# Antibody Fv designs against ycf53

The target was the uncharacterized protein ycf53 from Cyanidium caldarium.

Target sequence: MNRIRFISLILNLDSCDSNIQEYSRLAYVHDLNKLMDENFVSLLLIILKLAKNSKRLQPTYHNVYLFNLLKSYALSEIDGYVLGHFSRGFVNTLMHYKNAQYETLESLLSANNFFEANKFTQQILLELAGEQSKQRNWMYFTDVHSINHQSVSDLNHLWELYSQGNFGFSIQKRIWISVNKNWKKFWKKIGWINSNSKWLKYPGEFMWAVNAPPGHLPLFNQLRGVYVLEFIFDYYL

Starting Fv: VH: QVQLVQSGAEVKKPGASVKVSCETSGYTFTSYGISWVRQAPGHGLEWMGWISAYNGDTNYAQKLQGRVTMTTDTSTSTAYMELRSLRSDDTAVYYCARDEWFGDYYFDYWGQGTLVTVSS VL: DIQMTQSPSSVSASVGDRVTITCRASQGISSWLAWFQHKPGKAPKLLIYAASSLQSGVPSRFSGSGSGTDFTLTISSLQPEDFATYYCQQANSYPLTFGQGTRLEIK

Here is the predicted structure of the unmutated complex.
Amino acid sequence: MNRIRFISLILNLDSCDSNIQEYSRLAYVHDLNKLMDENFVSLLLIILKLAKNSKRLQPTYHNVYLFNLLKSYALSEIDGYVLGHFSRGFVNTLMHYKNAQYETLESLLSANNFFEANKFTQQILLELAGEQSKQRNWMYFTDVHSINHQSVSDLNHLWELYSQGNFGFSIQKRIWISVNKNWKKFWKKIGWINSNSKWLKYPGEFMWAVNAPPGHLPLFNQLRGVYVLEFIFDYYL
Amino acid sequence: QVQLVQSGAEVKKPGASVKVSCETSGYTFTSYGISWVRQAPGHGLEWMGWISAYNGDTNYAQKLQGRVTMTTDTSTSTAYMELRSLRSDDTAVYYCARDEWFGDYYFDYWGQGTLVTVSS
Amino acid sequence: DIQMTQSPSSVSASVGDRVTITCRASQGISSWLAWFQHKPGKAPKLLIYAASSLQSGVPSRFSGSGSGTDFTLTISSLQPEDFATYYCQQANSYPLTFGQGTRLEIK
């Protein structure tokens, strides 16, 4: 990968960007450390700020990953100034999400804190399901009908973007369909049960990293069956 | 180390009520369910019902519906089972048992049992 | 309700014997079945979950098999500590139900 290709990816100008696959998702990681110096990082952050102001920049797997990586290399006052324009989080800034909790969720995901991001996702879902779900600290099956479609879509989008397409309810739905909606095969494929069909024990047996099986996160506690998760898959995604 | 410690043996007259406690330790109480299982003398195991320590939701065996109430106290990590309108055929050893995370119905750890004797 | 029927109701066997206990569900329960060991004066102990998965700390001489309606617990070489009553339990749907038990005795 060269610097021109990098700029093209971060600006979402590559014509193959619409076909985000496993190869393109991670293909540039090894080359990035070779390209990075203080001047190039500053240039890329300035380009991102200008692209933000154009209102045409959309978050993608590539530019979310690149922005996170650039933050780890940022070393100058110029970088600090430019990063201040993304203080709400890269995706929240570009998408103008109104729920302040999505800023917290994005912060957790951008830090690769998938454990806390998972816990916070459960809190967000409970609040979206209404007052009774929030007070009970869990979602009864009829409460799921109260959740706003856009809110679920936005929540899922953050998970997809910060996991390079590995996590999110949409990824789980795709896997569930691929096994003909067979729940036992689904749970094995996303890694919630082991090869002996035993449920993994929370939290220590789950994988809290992007190298977990596709669809491994977020977790969803199914007390008495799969109704809430099935409703999310069928009606919100 | 996971432990479930139950209250002591009780002797009751027909028509009375009994409330058995199950104090848990060594795990995150709210991440699991608690089932209650009893064994009458000369009989096998009988599931009585289940309560989620996560949300307080319950499911009772139909035979006991209307006579049983299961509750939890998250501040003490304790589950309770109350059986009302006791009959002589309610004489049994009563167990609490923990259910696994994401797996309803596999009881990996059990309390020591509580003998309840109902006699005239 | 799903009825669980165990066979036999009792078995006499010697140390070193291979013992097989069967459990039949009144309707399909997929692989949602557990096996328990119960000794007098002690709490039941989980041996097998999900029909064939060995619980942590349970000796490898215990094994489970089956799916659908027919399930089997096998003890490959009996030890003195294995003499107990064994229960199957379906985990498919409420109400949860146990088999009537199989008592394993010294011959």

All structures and binding effects described here were computed, not measured, and may be mistaken.

## Heavy D104→S/Y105→G

Heavy D104→S/Y105→G (numbered sequentially along each chain) left predicted binding as poor as that of the starting Fv. Removing an acid and an aromatic ring from CDR-H3 gave no reliable placement on the target, so there were no contacts to compare. The starting Fv remained the template.

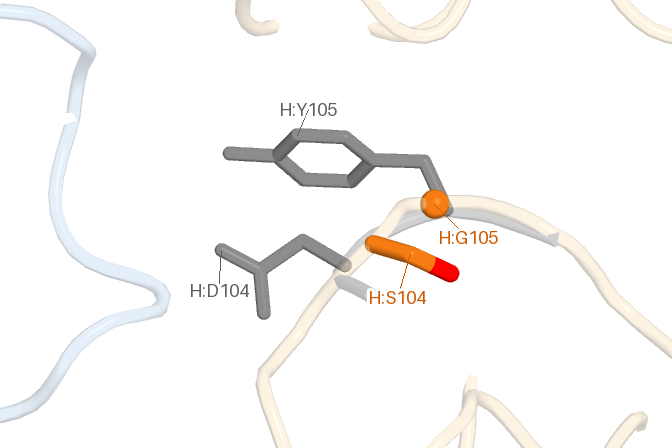
Heavy D104→S/Y105→G is shown with the old binder laid onto the new pose, old side chains in gray and new in orange, and no target residue (blue in close-ups) near enough to be drawn. Here and below, any dashes link polar atoms that lie close in one sampled model; the description keeps to bonds found in a majority of the models.

## Heavy N55→F/D104→E/Y106→D

With heavy N55→F/D104→E/Y106→D, predicted binding was far stronger. The Fv, previously without a settled position, now occupied a defined site. In CDR-H2, heavy F55 lay against target W187 and L223, a hydrophobic surface that plausibly suited a phenyl ring better than an amide. In CDR-H3, heavy E104 formed a salt bridge with target K119, and heavy D106 formed one with target K201.

Glutamate's extra reach and the new acid may both have helped to engage these lysines, but no mutation was tested alone. All three entered the template.

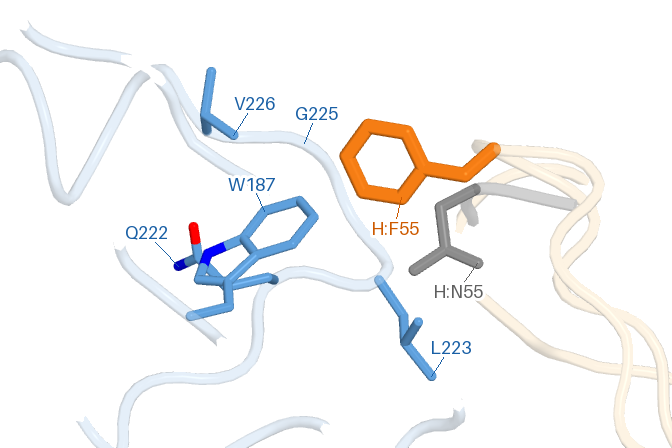
Heavy N55→F is shown among target W187, Q222, L223, G225 and V226, with the old binder laid onto the new pose.

## Heavy Y105→S and light A91→H/S93→R

Heavy Y105→S with light A91→H/S93→R was predicted to be harmless but brought no gain. Heavy 105 had no lasting contact as either tyrosine or serine. In CDR-L3, light A91 had made a backbone hydrogen bond to target K201, whereas the histidine only grazed target K201, Y202 and P203. Light R93 rested against target E205, as the serine had.

Changes elsewhere may have offset each other: heavy T28 reached target W138, for example, while heavy E100 lost its salt bridge with target R224. The template was kept.

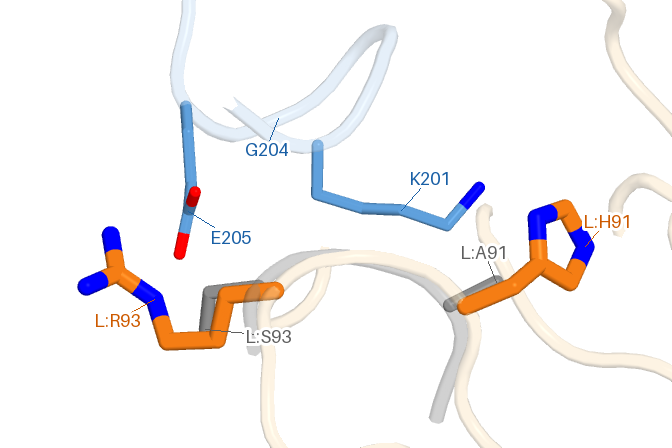
Light A91→H/S93→R is shown with target K201, G204 and E205.

## Heavy Y105→P and light S93→R

Predicted affinity was probably lower with heavy Y105→P and light S93→R. Neither position changed its contacts, but light A91 lost its hydrogen bond to target K201 and light Y94 moved off target L200. Since the arginine had been tolerated in the previous design, proline was the likelier cause, perhaps because it constrained the CDR-H3 backbone. This design was set aside.

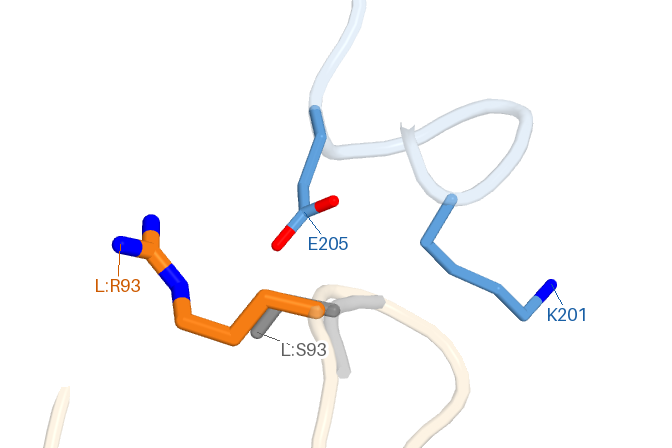
Light S93→R is shown beside target K201 and E205.

## Heavy F102→I/G103→S and light A91→Y/S93→R

The modelled interface improved slightly with heavy F102→I/G103→S and light A91→Y/S93→R. Heavy F102 had contacted target Y202, L219, F220 and N221, of which isoleucine kept only Y202 and N221. Heavy S103 skimmed target Y202, much as glycine had. Light Y91 exchanged the backbone hydrogen bond for glancing contact with target K201 to P203, and light R93 stayed against target E205.

Elsewhere, heavy S52 met target L223 and heavy E104 settled against target K119, while heavy D57 lost a salt bridge with target K184 and light Y94 left target L200. These mixed changes did not clearly explain the gain. All four mutations were carried forward.

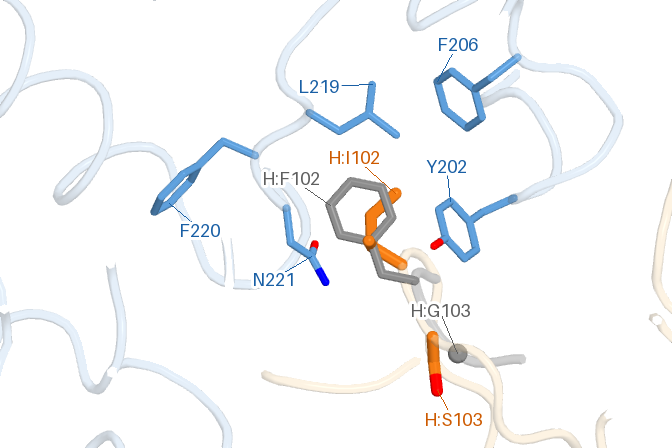
Heavy F102→I/G103→S is shown with target Y202, F206, L219, F220 and N221.

## Heavy I102→L and light A50→S

Heavy I102→L with light A50→S left predicted affinity about level. Leucine kept isoleucine's contacts and added target F206, L219 and F220, while neighboring heavy W101 gained a backbone hydrogen bond to target N221. Light 50, in CDR-L2, made no persistent contact in either form. The added contacts brought no evident benefit, and the template stood.

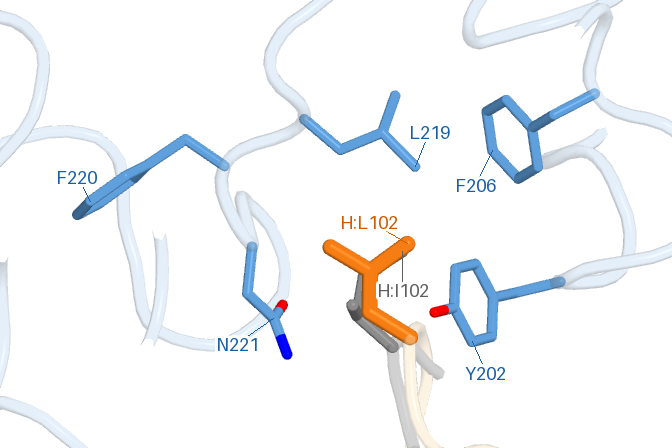
Heavy I102→L is shown facing target Y202, F206, L219, F220 and N221.

## Heavy I102→L/Y105→N

The calculation neither favored nor disfavored heavy I102→L/Y105→N. Leucine again extended to target F206, L219 and F220, and heavy N105 was as disengaged as the tyrosine it replaced. Light Y91 also drew closer to target K201, but the template did not change.

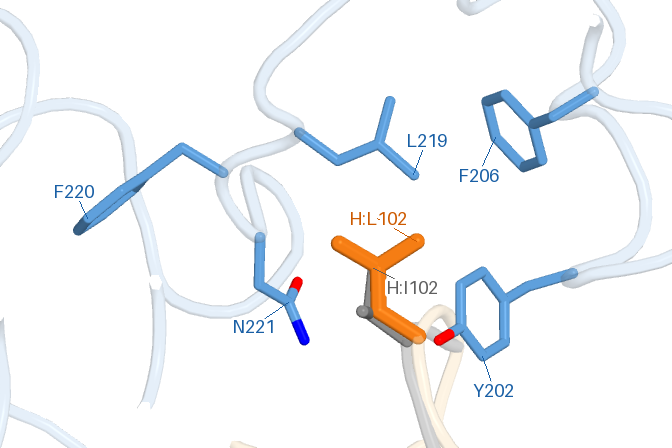
Target Y202, F206, L219, F220 and N221 are drawn around heavy I102→L.

## Heavy I102→L and light R93→K

Predicted binding was essentially unchanged by heavy I102→L with light R93→K. Leucine made the same broader contacts. Light K93 preserved both arginine's positive charge and its contact with target E205, making this a conservative exchange. The design was not adopted.

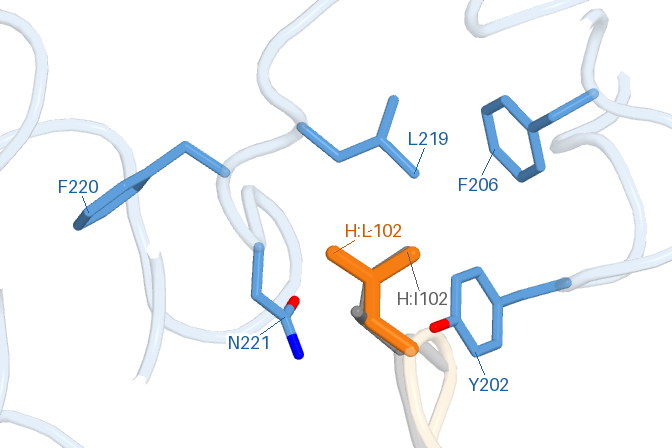
Heavy I102→L is shown next to target Y202, F206, L219, F220 and N221.

## Heavy I102→L

On its own, heavy I102→L was predicted to be slightly helpful. Where isoleucine had touched target Y202 and N221, leucine also reached F206, L219 and F220. Leucine branches farther from the backbone, which may have fitted this largely hydrophobic patch better. The advantage was small enough to go unseen in the three preceding designs, where it had a companion mutation. Heavy L102 joined the template.

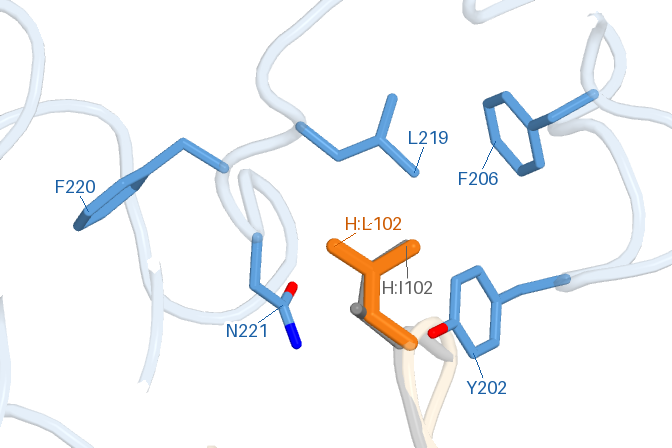
The single mutation heavy I102→L is shown with target Y202, F206, L219, F220 and N221.

## Heavy S31→D/L102→I

Heavy S31→D/L102→I was disfavored by the calculation. In CDR-H1, heavy D31 kept serine's contacts with target W138 and R224, including the backbone hydrogen bond, but formed no salt bridge with that arginine. Heavy I102 gave up target F206 and F220. Among other shifts, heavy Y54 left target L223 and light Y91 left target P203, although heavy D57 regained its salt bridge with target K184.

Because leucine and isoleucine had differed only slightly, the aspartate may have shared responsibility, though its own contacts did not show how. The template was retained.

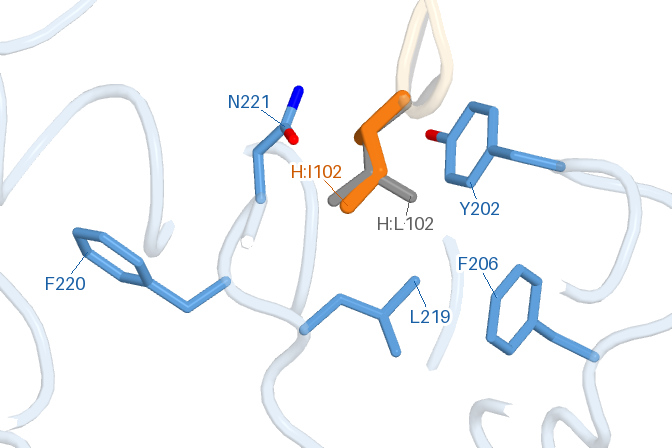
Heavy L102→I is shown with target Y202, F206, L219, F220 and N221.

## Heavy Y105→N and light A50→S/R93→K

Combining heavy Y105→N with light A50→S/R93→K made little difference to predicted affinity. Heavy 105 and light 50 still had no stable partner on the target, and lysine simply took arginine's place against target E205. None of these mutations was kept.

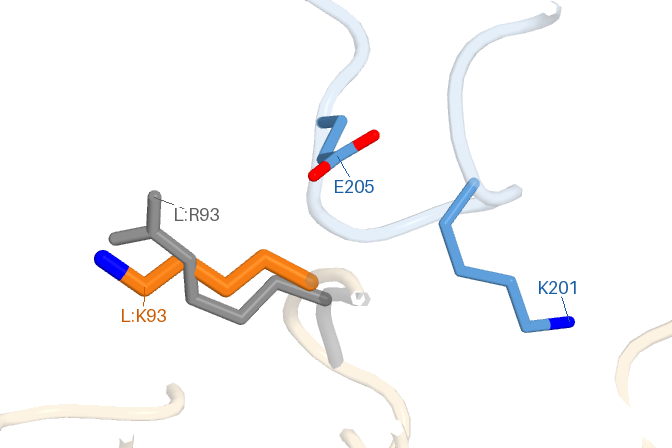
Light R93→K is shown near target K201 and E205.

## Heavy Y105→N and light A50→S/N92→H

The modelled interface held about steady with heavy Y105→N and light A50→S/N92→H. The first two positions remained uninvolved. Light N92 had only brushed target K201, G204 and E205, whereas histidine sat against G204. Meanwhile, heavy L102 lost target F220, and heavy E104 shifted its packing from target K119 to Y202. The changes appeared to cancel, and the template stayed.

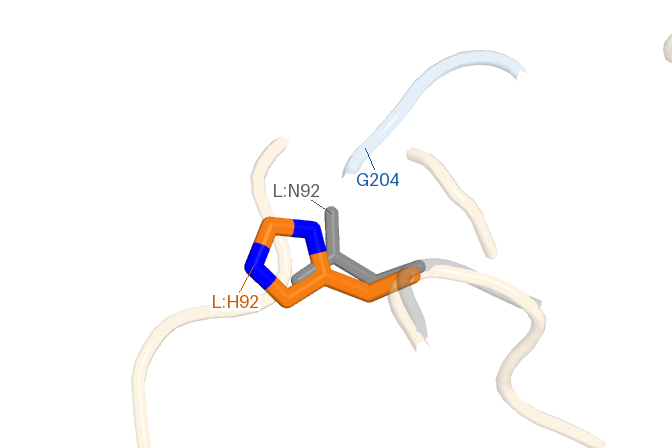
Light N92→H is shown beside target G204.

## Heavy L102→I/Y105→N and light A50→S

Heavy L102→I/Y105→N with light A50→S was predicted to be roughly neutral. Isoleucine again lost target F206 and F220, heavy W50 slipped off target W199, and the other two mutated positions stayed disengaged. Isoleucine's tolerance here added to the suspicion that heavy S31→D had contributed to the earlier decline. The template was unchanged.

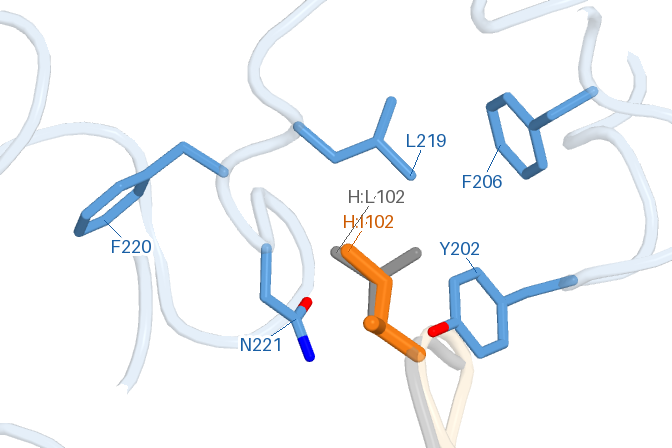
Target Y202, F206, L219, F220 and N221 are drawn around heavy L102→I.

## Heavy Y105→N and light A50→K

With heavy Y105→N and light A50→K, predicted binding was about the same. Heavy N105 again found no partner, but light K50 placed a positive charge near target K119, where alanine had made no regular contact. Any repulsion may have been balanced by new hydrogen bonds from light Y91 to target K201 and from light N92 to target G204, although heavy W101 also lost target W192. The design did not replace the template.

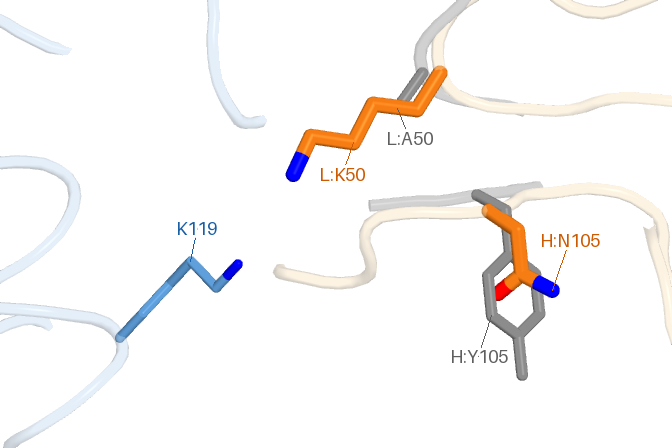
Light A50→K and heavy Y105→N are shown with target K119.

## Heavy N55→F/F102→L/G103→S/D104→E/Y106→D and light A91→Y/S93→R

The best design overall was the template produced by heavy I102→L alone. It carried these seven mutations relative to the starting Fv, and its predicted binding was far stronger, with a confidently modelled interface.

Final Fv: VH: QVQLVQSGAEVKKPGASVKVSCETSGYTFTSYGISWVRQAPGHGLEWMGWISAYFGDTNYAQKLQGRVTMTTDTSTSTAYMELRSLRSDDTAVYYCARDEWLSEYDFDYWGQGTLVTVSS VL: DIQMTQSPSSVSASVGDRVTITCRASQGISSWLAWFQHKPGKAPKLLIYAASSLQSGVPSRFSGSGSGTDFTLTISSLQPEDFATYYCQQYNRYPLTFGQGTRLEIK

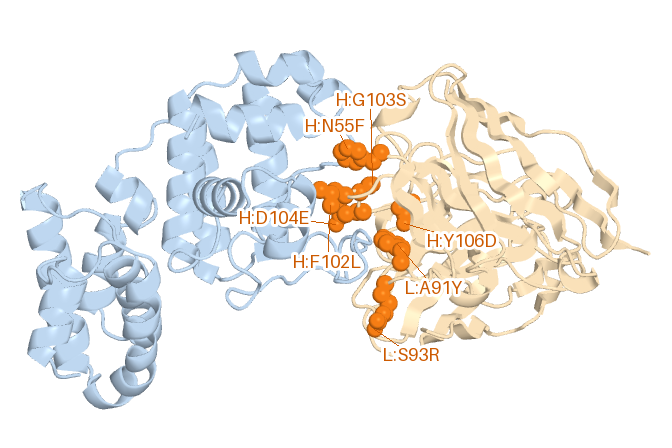
The whole final complex is shown with the target in pale blue, the binder in pale orange and the side chains that differ from the start as orange spheres.

The predictions favored hydrophobic contacts combined with acids facing the target's basic residues. The largest gain came jointly from an aromatic ring at heavy 55, against target W187 and L223, and acids at heavy 104 and 106, paired with target K119 and K201. At heavy 102, leucine was narrowly preferred to isoleucine against target Y202, F206, L219 and F220.

Unmutated residues also carried much of the modelled interface. Heavy W101 lay among target W192, W199, F206 and L223, heavy W50 and Y54 also contacted target L223, heavy E100 paired with target R224, and light W32 covered target F115 and P203.

The calculation was more permissive elsewhere, accepting serine or asparagine at heavy 105, serine or lysine at light 50, and either arginine or lysine at light 93 beside target E205. It argued against aspartate at heavy 31 and, less certainly, proline at heavy 105, although each was tested only alongside another mutation.